Interviewer: The target is a sigma-70 family RNA polymerase sigma factor from Planctomycetota.

Its sequence: MQTHDWQVIVREYGPLVWQTAYRLLPNHADAADCFQETFLTALELSRRQQVRNLPGLLVRLATTRAIDRLRQKNRRSRSEPSDEEPQATGADPLDQLEAEDLAIQLREAIADLPAQEAKVFCLRYLSELSYRQIARELQIGISAVGVSLHRAKARLRQSLAQTTVSSEVSDEQRR

The starting nanobody: DVQLQASGGGSVQAGGSLRLSCVASQNISSNAVMGWYRQVPGSQRERVALILLFLAKYAGSVEGRFTISRDNAKNSIYLQMNNLKPEDSAVYYCRAYIGGDYWGQGTQVTVSS

This is the structural model for those sequences.
């Protein structure tokens, strides 16, 4: 075993992994699954190779798993055709906050990004890794990090602008 | 426990400008939602602007006149208020969602005709 005590590692880095998972999966069960799988995968990798940047590896694994789960949930909600079967919702009538709506819209927009764009964006803006750290963790060029970020930001701005308007009331040419 | 301090209020004539600042007592993650709210006595607080990362939303009554911005290095958000109207007179509050819901103390804005 190449690591000394994974119980200590989980205690030390558990909060980082939990925070990484929960900001994309604000559901305790989903975040807990992401948390557990992240540490199990990191343990398996550490048995086969020396891990030089454990916090970076953990953040990458948690981010990747959380994005995959987020995309899976987003595809499921879209596979329901039309309004044939209404779903009971626990809609929060007046304790819904505008801040919660914005965060939900962002997570949905992230789920619609191409996989590399989603990973690069989340590592940069949610986990605050440098371009060089992202390039190293994802094994891509630094210029590819920049291109992916540019494209992700453009898609997110467009997606959130459409969601905020909620309808195409008027063309921008009329204004 | 996060403390938020809002400042920059004051009195101006209609058409004038003010810039509000809100400083957090500790580092706030760039993915936290922050915003500005305002309250006229006898009314409920209303949302003025929200910011998440580089994305901003505004109340319709202030869109085009107000700009929210964020400086993560200073743990601060700002509200640039241009073309102020008497209807903008209120106590302005900053708010942060950081695992909990935190409010700053208000700063008074008074716009005279």
């Amino acid at each position: 075993m190449q690591t000394h005590d994974w119980q200590v590692i989980v205690r030390e880095y558990g909060p980082l992994v939990w925070q990484t998972a929960y900001r994309l999966l604000p559901n305790h069960a989903d975040a807990a699954d992401c948390f557990q799988e992240t540490f199990l995968t990191a343990l398996e990798l550490s048995r086969r190779q020396q891990v030089r940047n454990l916090p970076g590896l953990l953040v990458r694994l948690a981010t990747t798993r959380a994005i995959d789960r987020l995309r899976q949930k987003n595809r499921r909600s879209r596979s329901e055709p039309s309004d044939e079967e209404p779903q009971a919702t626990g809609a929060d009538p007046l304790d819904q906050l505008e801040a919660e709506d914005l965060a939900i819209q962002l997570r949905e927009a992230i789920a619609d990004l191409p996989a590399q764009e989603a990973k690069v964006f989340c590592l940069r803006y949610l986990s605050e890794l440098s371009y060089r750290q992202i390039a190293r963790e994802l094994q891509i060029g630094i210029s590819a990090v920049g291109v992916s970020l540019h494209r992700a930001k453009a898609r997110l701005r467009q997606s959130l602008a459409q969601t905020t308007v909620s309808s195409e009331v008027s063309d921008e040419q009329r204004r | 426990d996060v403390q938020l301090q809002a400042s920059g209020g004051g009195s101006v004539q209609a058409g004038g400008s003010l810039r509000l600042s809100c400083v957090a007592s500790q580092n706030i993650s760039s993915n936290a939602v922050m915003g500005w709210y305002r309250q006229v006595p006898g009314s409920q607080r209303e949302r003025v602007a929200l910011i998440l990362l580089f994305l901003a939303k505004y109340a319709g009554s202030v869109e085009g006149r107000f700009t929210i911005s964020r400086d993560n290095a200073k743990n601060s958000i700002y509200l640039q208020m241009n073309n102020l109207k008497p209807e903008d007179s209120a106590v302005y509050y900053c708010r942060a969602y950081i695992g909990g819901d935190y409010w700053g103390q208000g700063t008074q804005v008074t716009v005279s005709s």

All structures and binding outcomes here are computed predictions, not measurements.

What happens with S30L+N31L+Y97R in the binder?

Designer: Predicted affinity is essentially unchanged, so the starting design remains the current lead. In CDR1, S30L trades hydrogen bonds to the target's E128 and Y125 backbone for packing against L126 and E128, while N31L keeps target R23 and adds L126. In CDR3, arginine meets target A99 as tyrosine did. New packing may offset the lost hydrogen bonds.

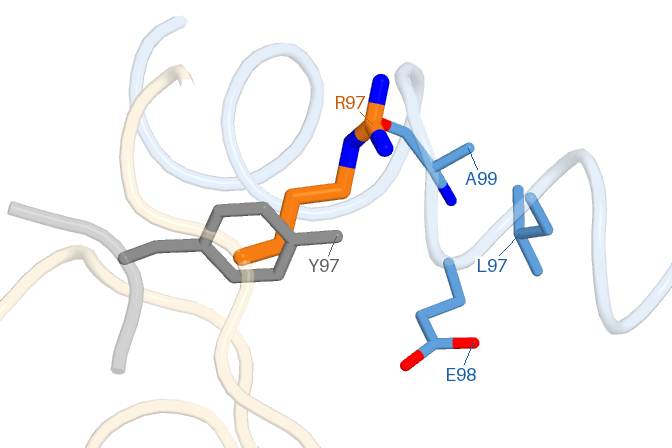
Binder Y97R near target L97, E98 and A99, with the old side chain gray, the new one orange and target residues blue. Each close-up shows one of several predicted models, with close polar atoms joined by dashes; some don't hold up in repeat predictions, and the text doesn't count them.

Interviewer: What about L50Y+L53W, in CDR2?

Designer: This candidate is predicted to bind more weakly. In the current lead, L50 touches target L102, and L53 sits against target F121, Y125 and L126. Larger rings may crowd these hydrophobic spots, but the candidate cannot be placed reliably.

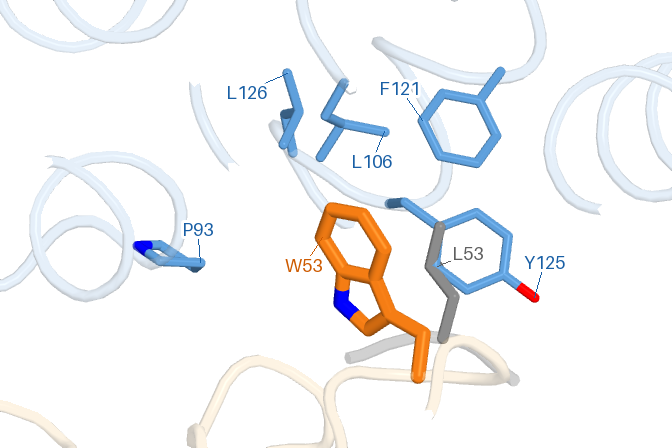
Binder L53W with target L106, F121, Y125 and L126.

Interviewer: And L50P+F54L+L55D?

Designer: Predicted affinity falls sharply. The current lead's F54 lies against target F121, Y125, K153 and R157, and its L55 against L106, R157 and L160. No dependable pose emerges, but losing the ring, putting a charge among leucines and constraining the backbone with proline could each contribute.

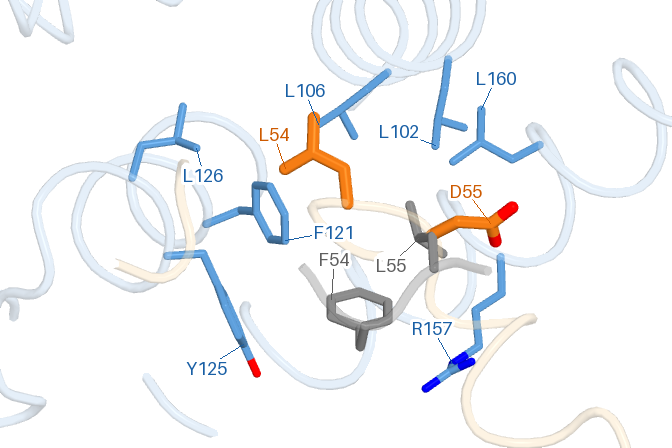
Binder F54L+L55D laid onto the earlier pose, near target L106, F121, Y125, R157 and L160.

Interviewer: How does S30P+Y97R fare?

Designer: It comes out ahead in the prediction and becomes the current lead. Proline gives up serine's hydrogen bonds and rests against target E128, possibly stiffening CDR1. Binder R97 hydrogen-bonds to target Q96 in place of packing against A99. The binder's framework R47 gains a salt bridge to target D95, while F54 loses target Y125. Y97R also appears in the earlier neutral candidate, so the difference between them lies at positions 30 and 31.

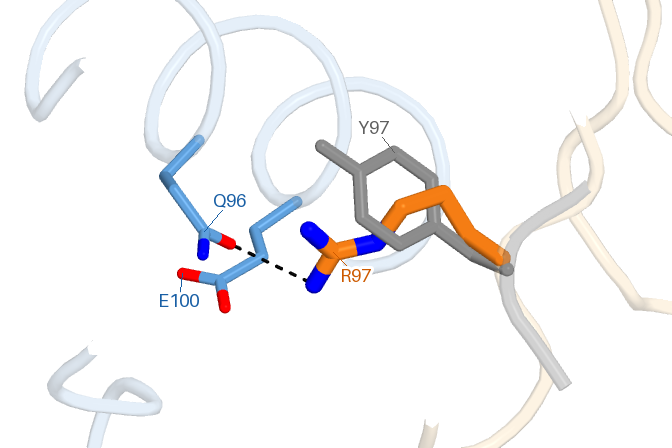
Binder Y97R near target Q96 and E100, with the old binder laid onto the new pose.

Interviewer: What does K57F+G99N do?

Designer: Predicted affinity rises, and both mutations carry forward. In CDR2, lysine touched target L102 and V165; phenylalanine keeps L102, plausibly a better match for a nonpolar ring. In CDR3, N99 grazes target Y22 where glycine had no stable partner. The binder also shifts, bringing F54 back to target Y125 and R97 against target E100, so neither mutation gets sole credit.

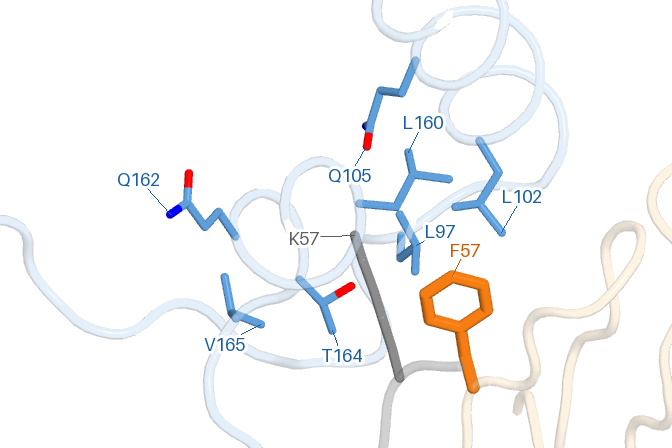
Binder K57F with target L102, Q105, T164 and V165.

Interviewer: And S29A+N31I+R97Y?

Designer: This candidate is predicted to bind more tightly and takes over as the current lead. Binder I31 loses asparagine's hydrogen bond to the target's R23 backbone, but keeps R23 and L126 and reaches L106 and R107, suggesting that a branched hydrophobic group suits this patch. The restored Y97 replaces a salt bridge to target E100 with a hydrogen bond and adds A103. Binder A29 drops a faint contact with target R23. In the shifted pose, binder V33 gains target A103, and N99 settles against target Y22.

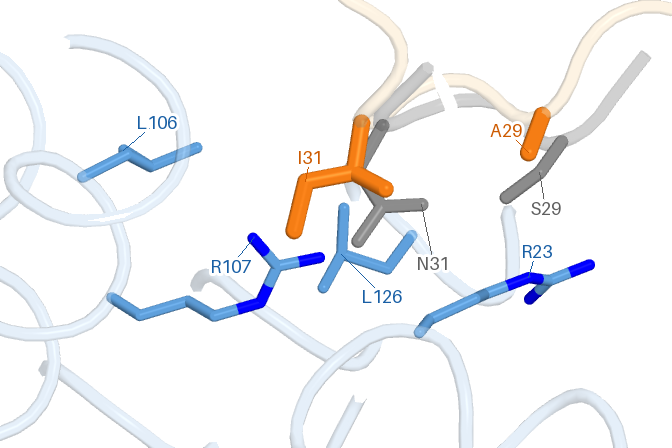
Binder N31I and S29A near target R23, L106, R107 and L126.

Interviewer: What comes of L52V+I98D+D101T?

Designer: It is favored by the calculation and becomes the current lead. In CDR2, valine retains leucine's contacts with target L102 and L106. In CDR3, D98 brushes target R107, an opposite charge, where isoleucine had no steady contact, and T101 loses a faint touch on target Q96. The pose moves, and binder N99 swaps packing for a hydrogen bond with target Y22 and meets P26. These small changes do not clearly explain the gain.

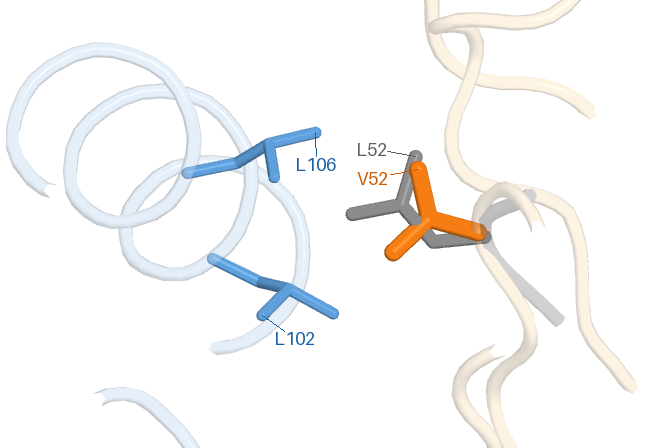
Binder L52V beside target L102 and L106.

Interviewer: How about I31A+L53A+Y97R?

Designer: Predicted binding is much weaker. Binder A31 keeps only target R23, and A53 merely skims F121, Y125 and L126, where leucine packed against L106, F121 and Y125. Binder R97 holds target A99 but loses E100 and A103. The alanines are probably too short for their patches, and new hydrogen bonds elsewhere in the shifted pose do not compensate.

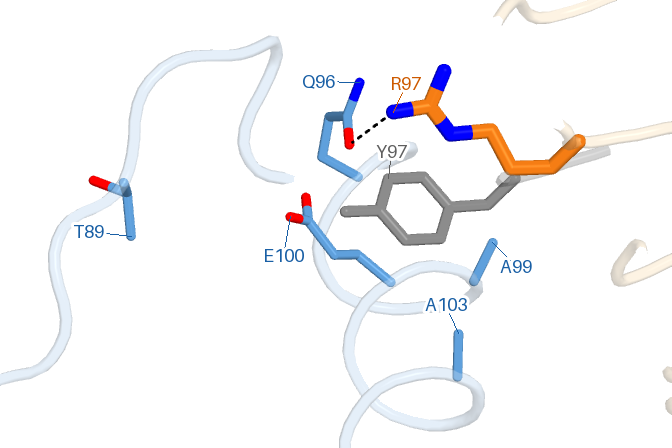
Binder Y97R with target Q96, A99, E100 and A103.

Interviewer: And I31Y+R95H+Y97M?

Designer: It comes out far behind in the prediction. Binder Y31 keeps target R23 and L126 but loses L106 and R107, so shape seems to matter more than bulk. In CDR3, R95H removes a salt bridge to target E100, leaving a shorter, mostly neutral histidine just grazing A99. Binder M97 loses target A103. Any of these could contribute.

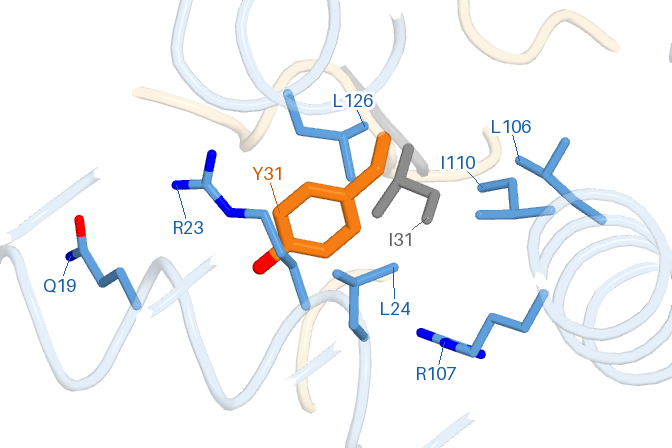
Binder I31Y among target R23, L106, R107 and L126.

Interviewer: What is the result for L50V+F54M+R95H?

Designer: Predicted affinity drops steeply. Binder M54 keeps target F121 and K153 but loses Y125, L156 and R157; a flexible chain apparently cannot cover what the flat ring does. R95H again removes the salt bridge to target E100. Binder position 50 makes only light contact before and after, so it is a less obvious cause.

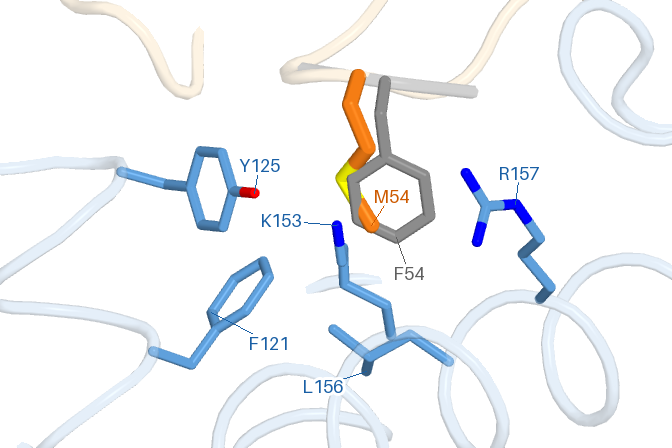
Binder F54M with target F121, Y125, K153, L156 and R157.

Interviewer: What about V33H+L55R?

Designer: The calculation strongly disfavors it. In the current lead, CDR1's V33 fits against target A99, L102 and A103, and L55 against target R157 and L160. Histidine may be too large and polar for that helix face, and arginine may repel R157, though there is no trustworthy pose to confirm either idea.

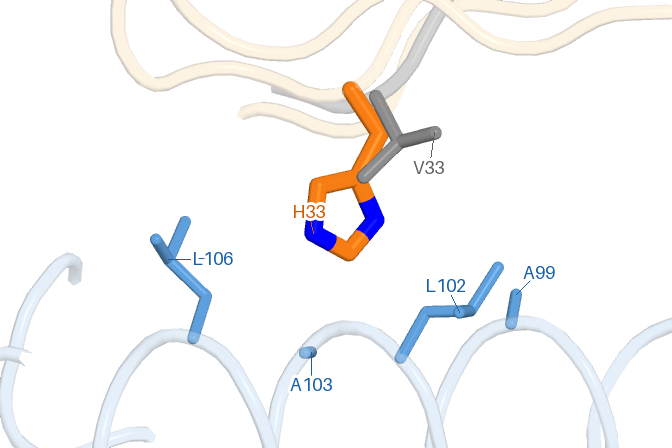
Binder V33H near target A99, L102, A103 and L106.

Interviewer: And V52L+Y97R+G100F?

Designer: Predicted binding is weaker. Binder L52 touches the same target leucines as valine, and position 100 in CDR3 finds no steady partner either way. Binder R97 forms a salt bridge with target E100 but gives up A103. As the pose shifts, I31 loses target L126 and N99 loses target P26, which may outweigh the new charge pair.

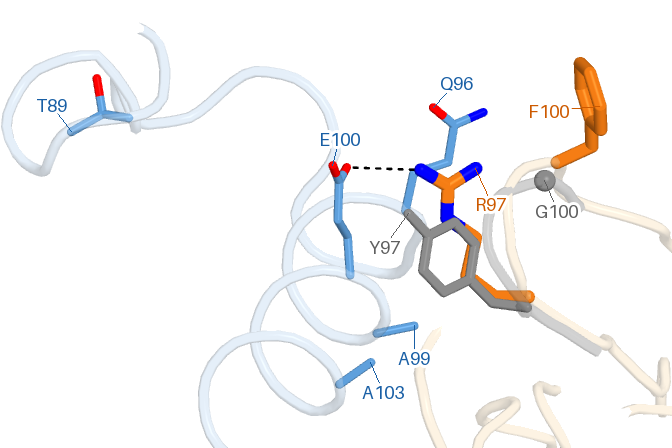
Binder Y97R and G100F with target A99, E100 and A103.

Interviewer: How does F57E+Y97F compare?

Designer: It is predicted to bind far more weakly. Binder E57 leaves target L102 and only brushes T164, consistent with a charge suiting that surface poorly. Binder F97 loses target A99, E100 and A103, barely reaching E98. Tyrosine's hydroxyl may help seat the ring, but the accompanying mutation prevents a clean test.

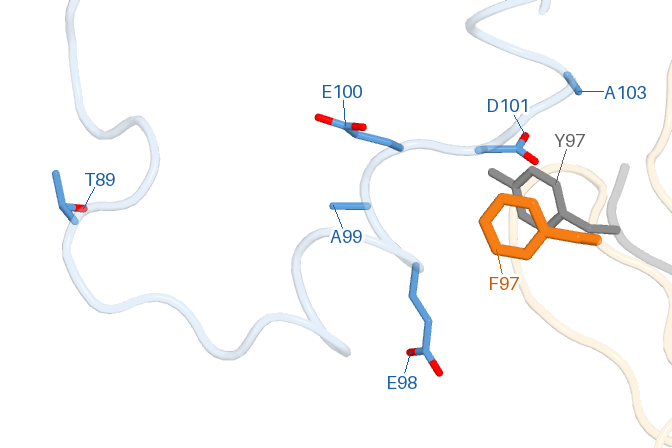
Binder Y97F near target E98, A99, E100 and A103.

Interviewer: What happens with L50Y+F57N?

Designer: Predicted affinity falls a long way. Binder Y50 turns leucine's light touch on target L102 into packing, but N57 loses both L102 and T164, and binder V52 also comes off L102. A ring at position 50 apparently cannot make up for the one removed at 57.

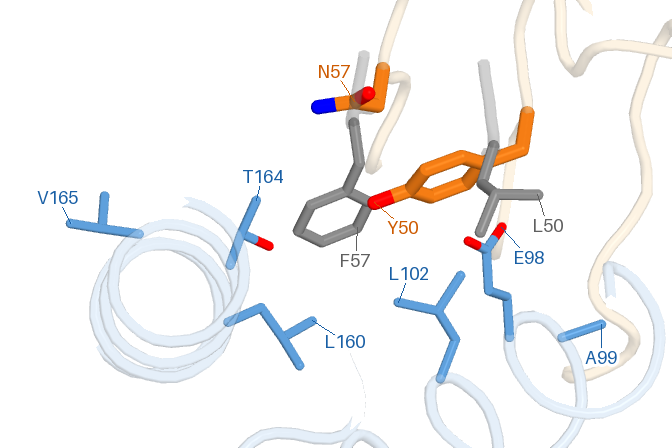
Binder F57N and L50Y with target E98, A99, L102 and T164.

Interviewer: And I31G+F57K+R95K?

Designer: This candidate lands well behind the current lead in the prediction. Without a side chain, binder G31 retains only a trace of contact with target L126. Binder K57 leaves target L102 and skims Q162 through T164. Binder K95 pairs with target D95 instead of E100, and in the shifted pose Y97 loses target E100 and A103. Keeping a salt bridge seems insufficient when so much packing disappears.

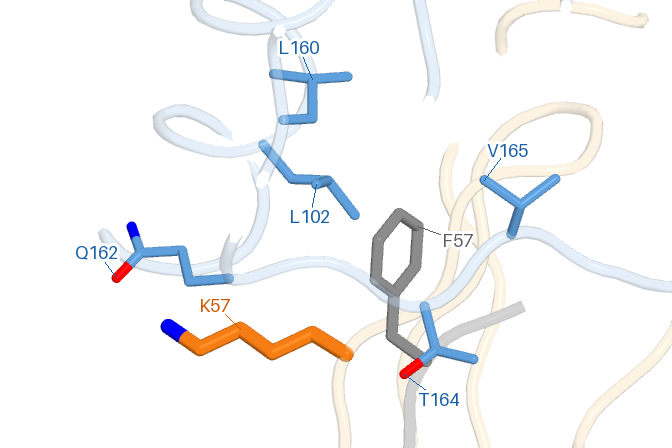
Binder F57K near target L102, Q162 and T164.

Interviewer: What does V33L+F54L give?

Designer: Much weaker predicted binding, with no reliable placement. Both mutations stay hydrophobic, so fit is the likely issue. Leucine at 33 may crowd target A99, L102 and A103, while at 54 it may underfill the site beside target F121 and Y125.

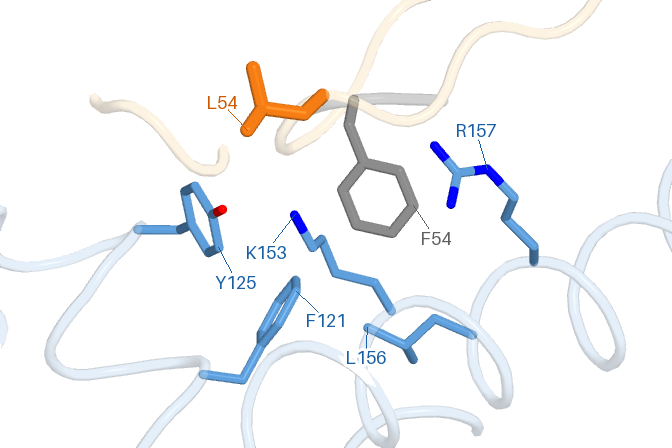
Binder F54L with target F121, Y125, K153, L156 and R157.

Interviewer: How about I31V+F57S?

Designer: It is heavily disfavored by the calculation. Binder V31 keeps target L106 and L126 but no longer reaches R23 or R107. The small, polar S57 loses target L102 and scarcely meets T164. Both mutations reduce packing, and their effects cannot be separated.

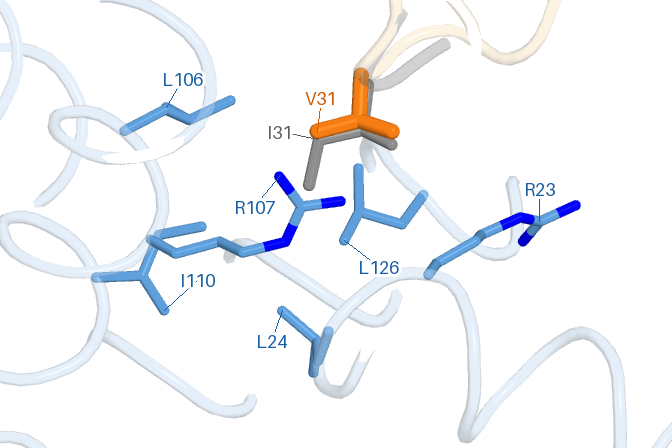
Binder I31V among target R23, L106, R107 and L126.

Interviewer: Which design is best overall?

Designer: The one reached with L52V+I98D+D101T, which is predicted to bind far more tightly than the start and has a confidently modelled interface. In all, it carries S29A+S30P+N31I+L52V+K57F+I98D+G99N+D101T, with position 97 back to tyrosine.

Its sequence: DVQLQASGGGSVQAGGSLRLSCVASQNIAPIAVMGWYRQVPGSQRERVALIVLFLAFYAGSVEGRFTISRDNAKNSIYLQMNNLKPEDSAVYYCRAYDNGTYWGQGTQVTVSS

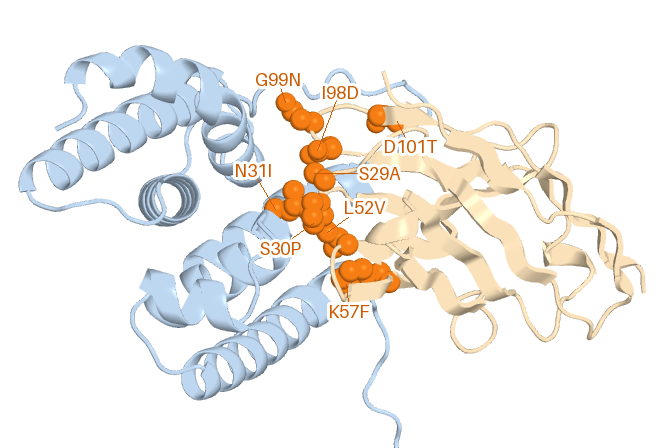
The whole final complex, with the target pale blue, the binder pale orange and side chains that differ from the start as orange spheres.

Interviewer: What does this target want from a binder?

Designer: The predictions favor closely fitted hydrophobic side chains against its helices. In the binder's CDR2, that means an aromatic F54 beside target F121 and Y125, flanked by leucines at 53 and 55, with V52 and an aromatic F57 against target L102. In CDR1, they favor a branched I31 spanning target R23, L106, R107 and L126, a compact V33 against A99, L102 and A103, and P30 beside L126.

Around that core, the favored design pairs binder R47 with target E98 and binder R95 with target E100. Its Y97 lies over target A99, E100 and A103, and its N99 hydrogen-bonds to target Y22.

Because the mutations come in groups, each single preference is an inference. Still, the calculations disfavor candidates that shrink or enlarge binder I31 or L53, enlarge V33, remove the ring at 54, put a charge at 55 or a polar group at 57, or replace R95. A new salt bridge appears to be a poor trade when it costs well-fitted packing.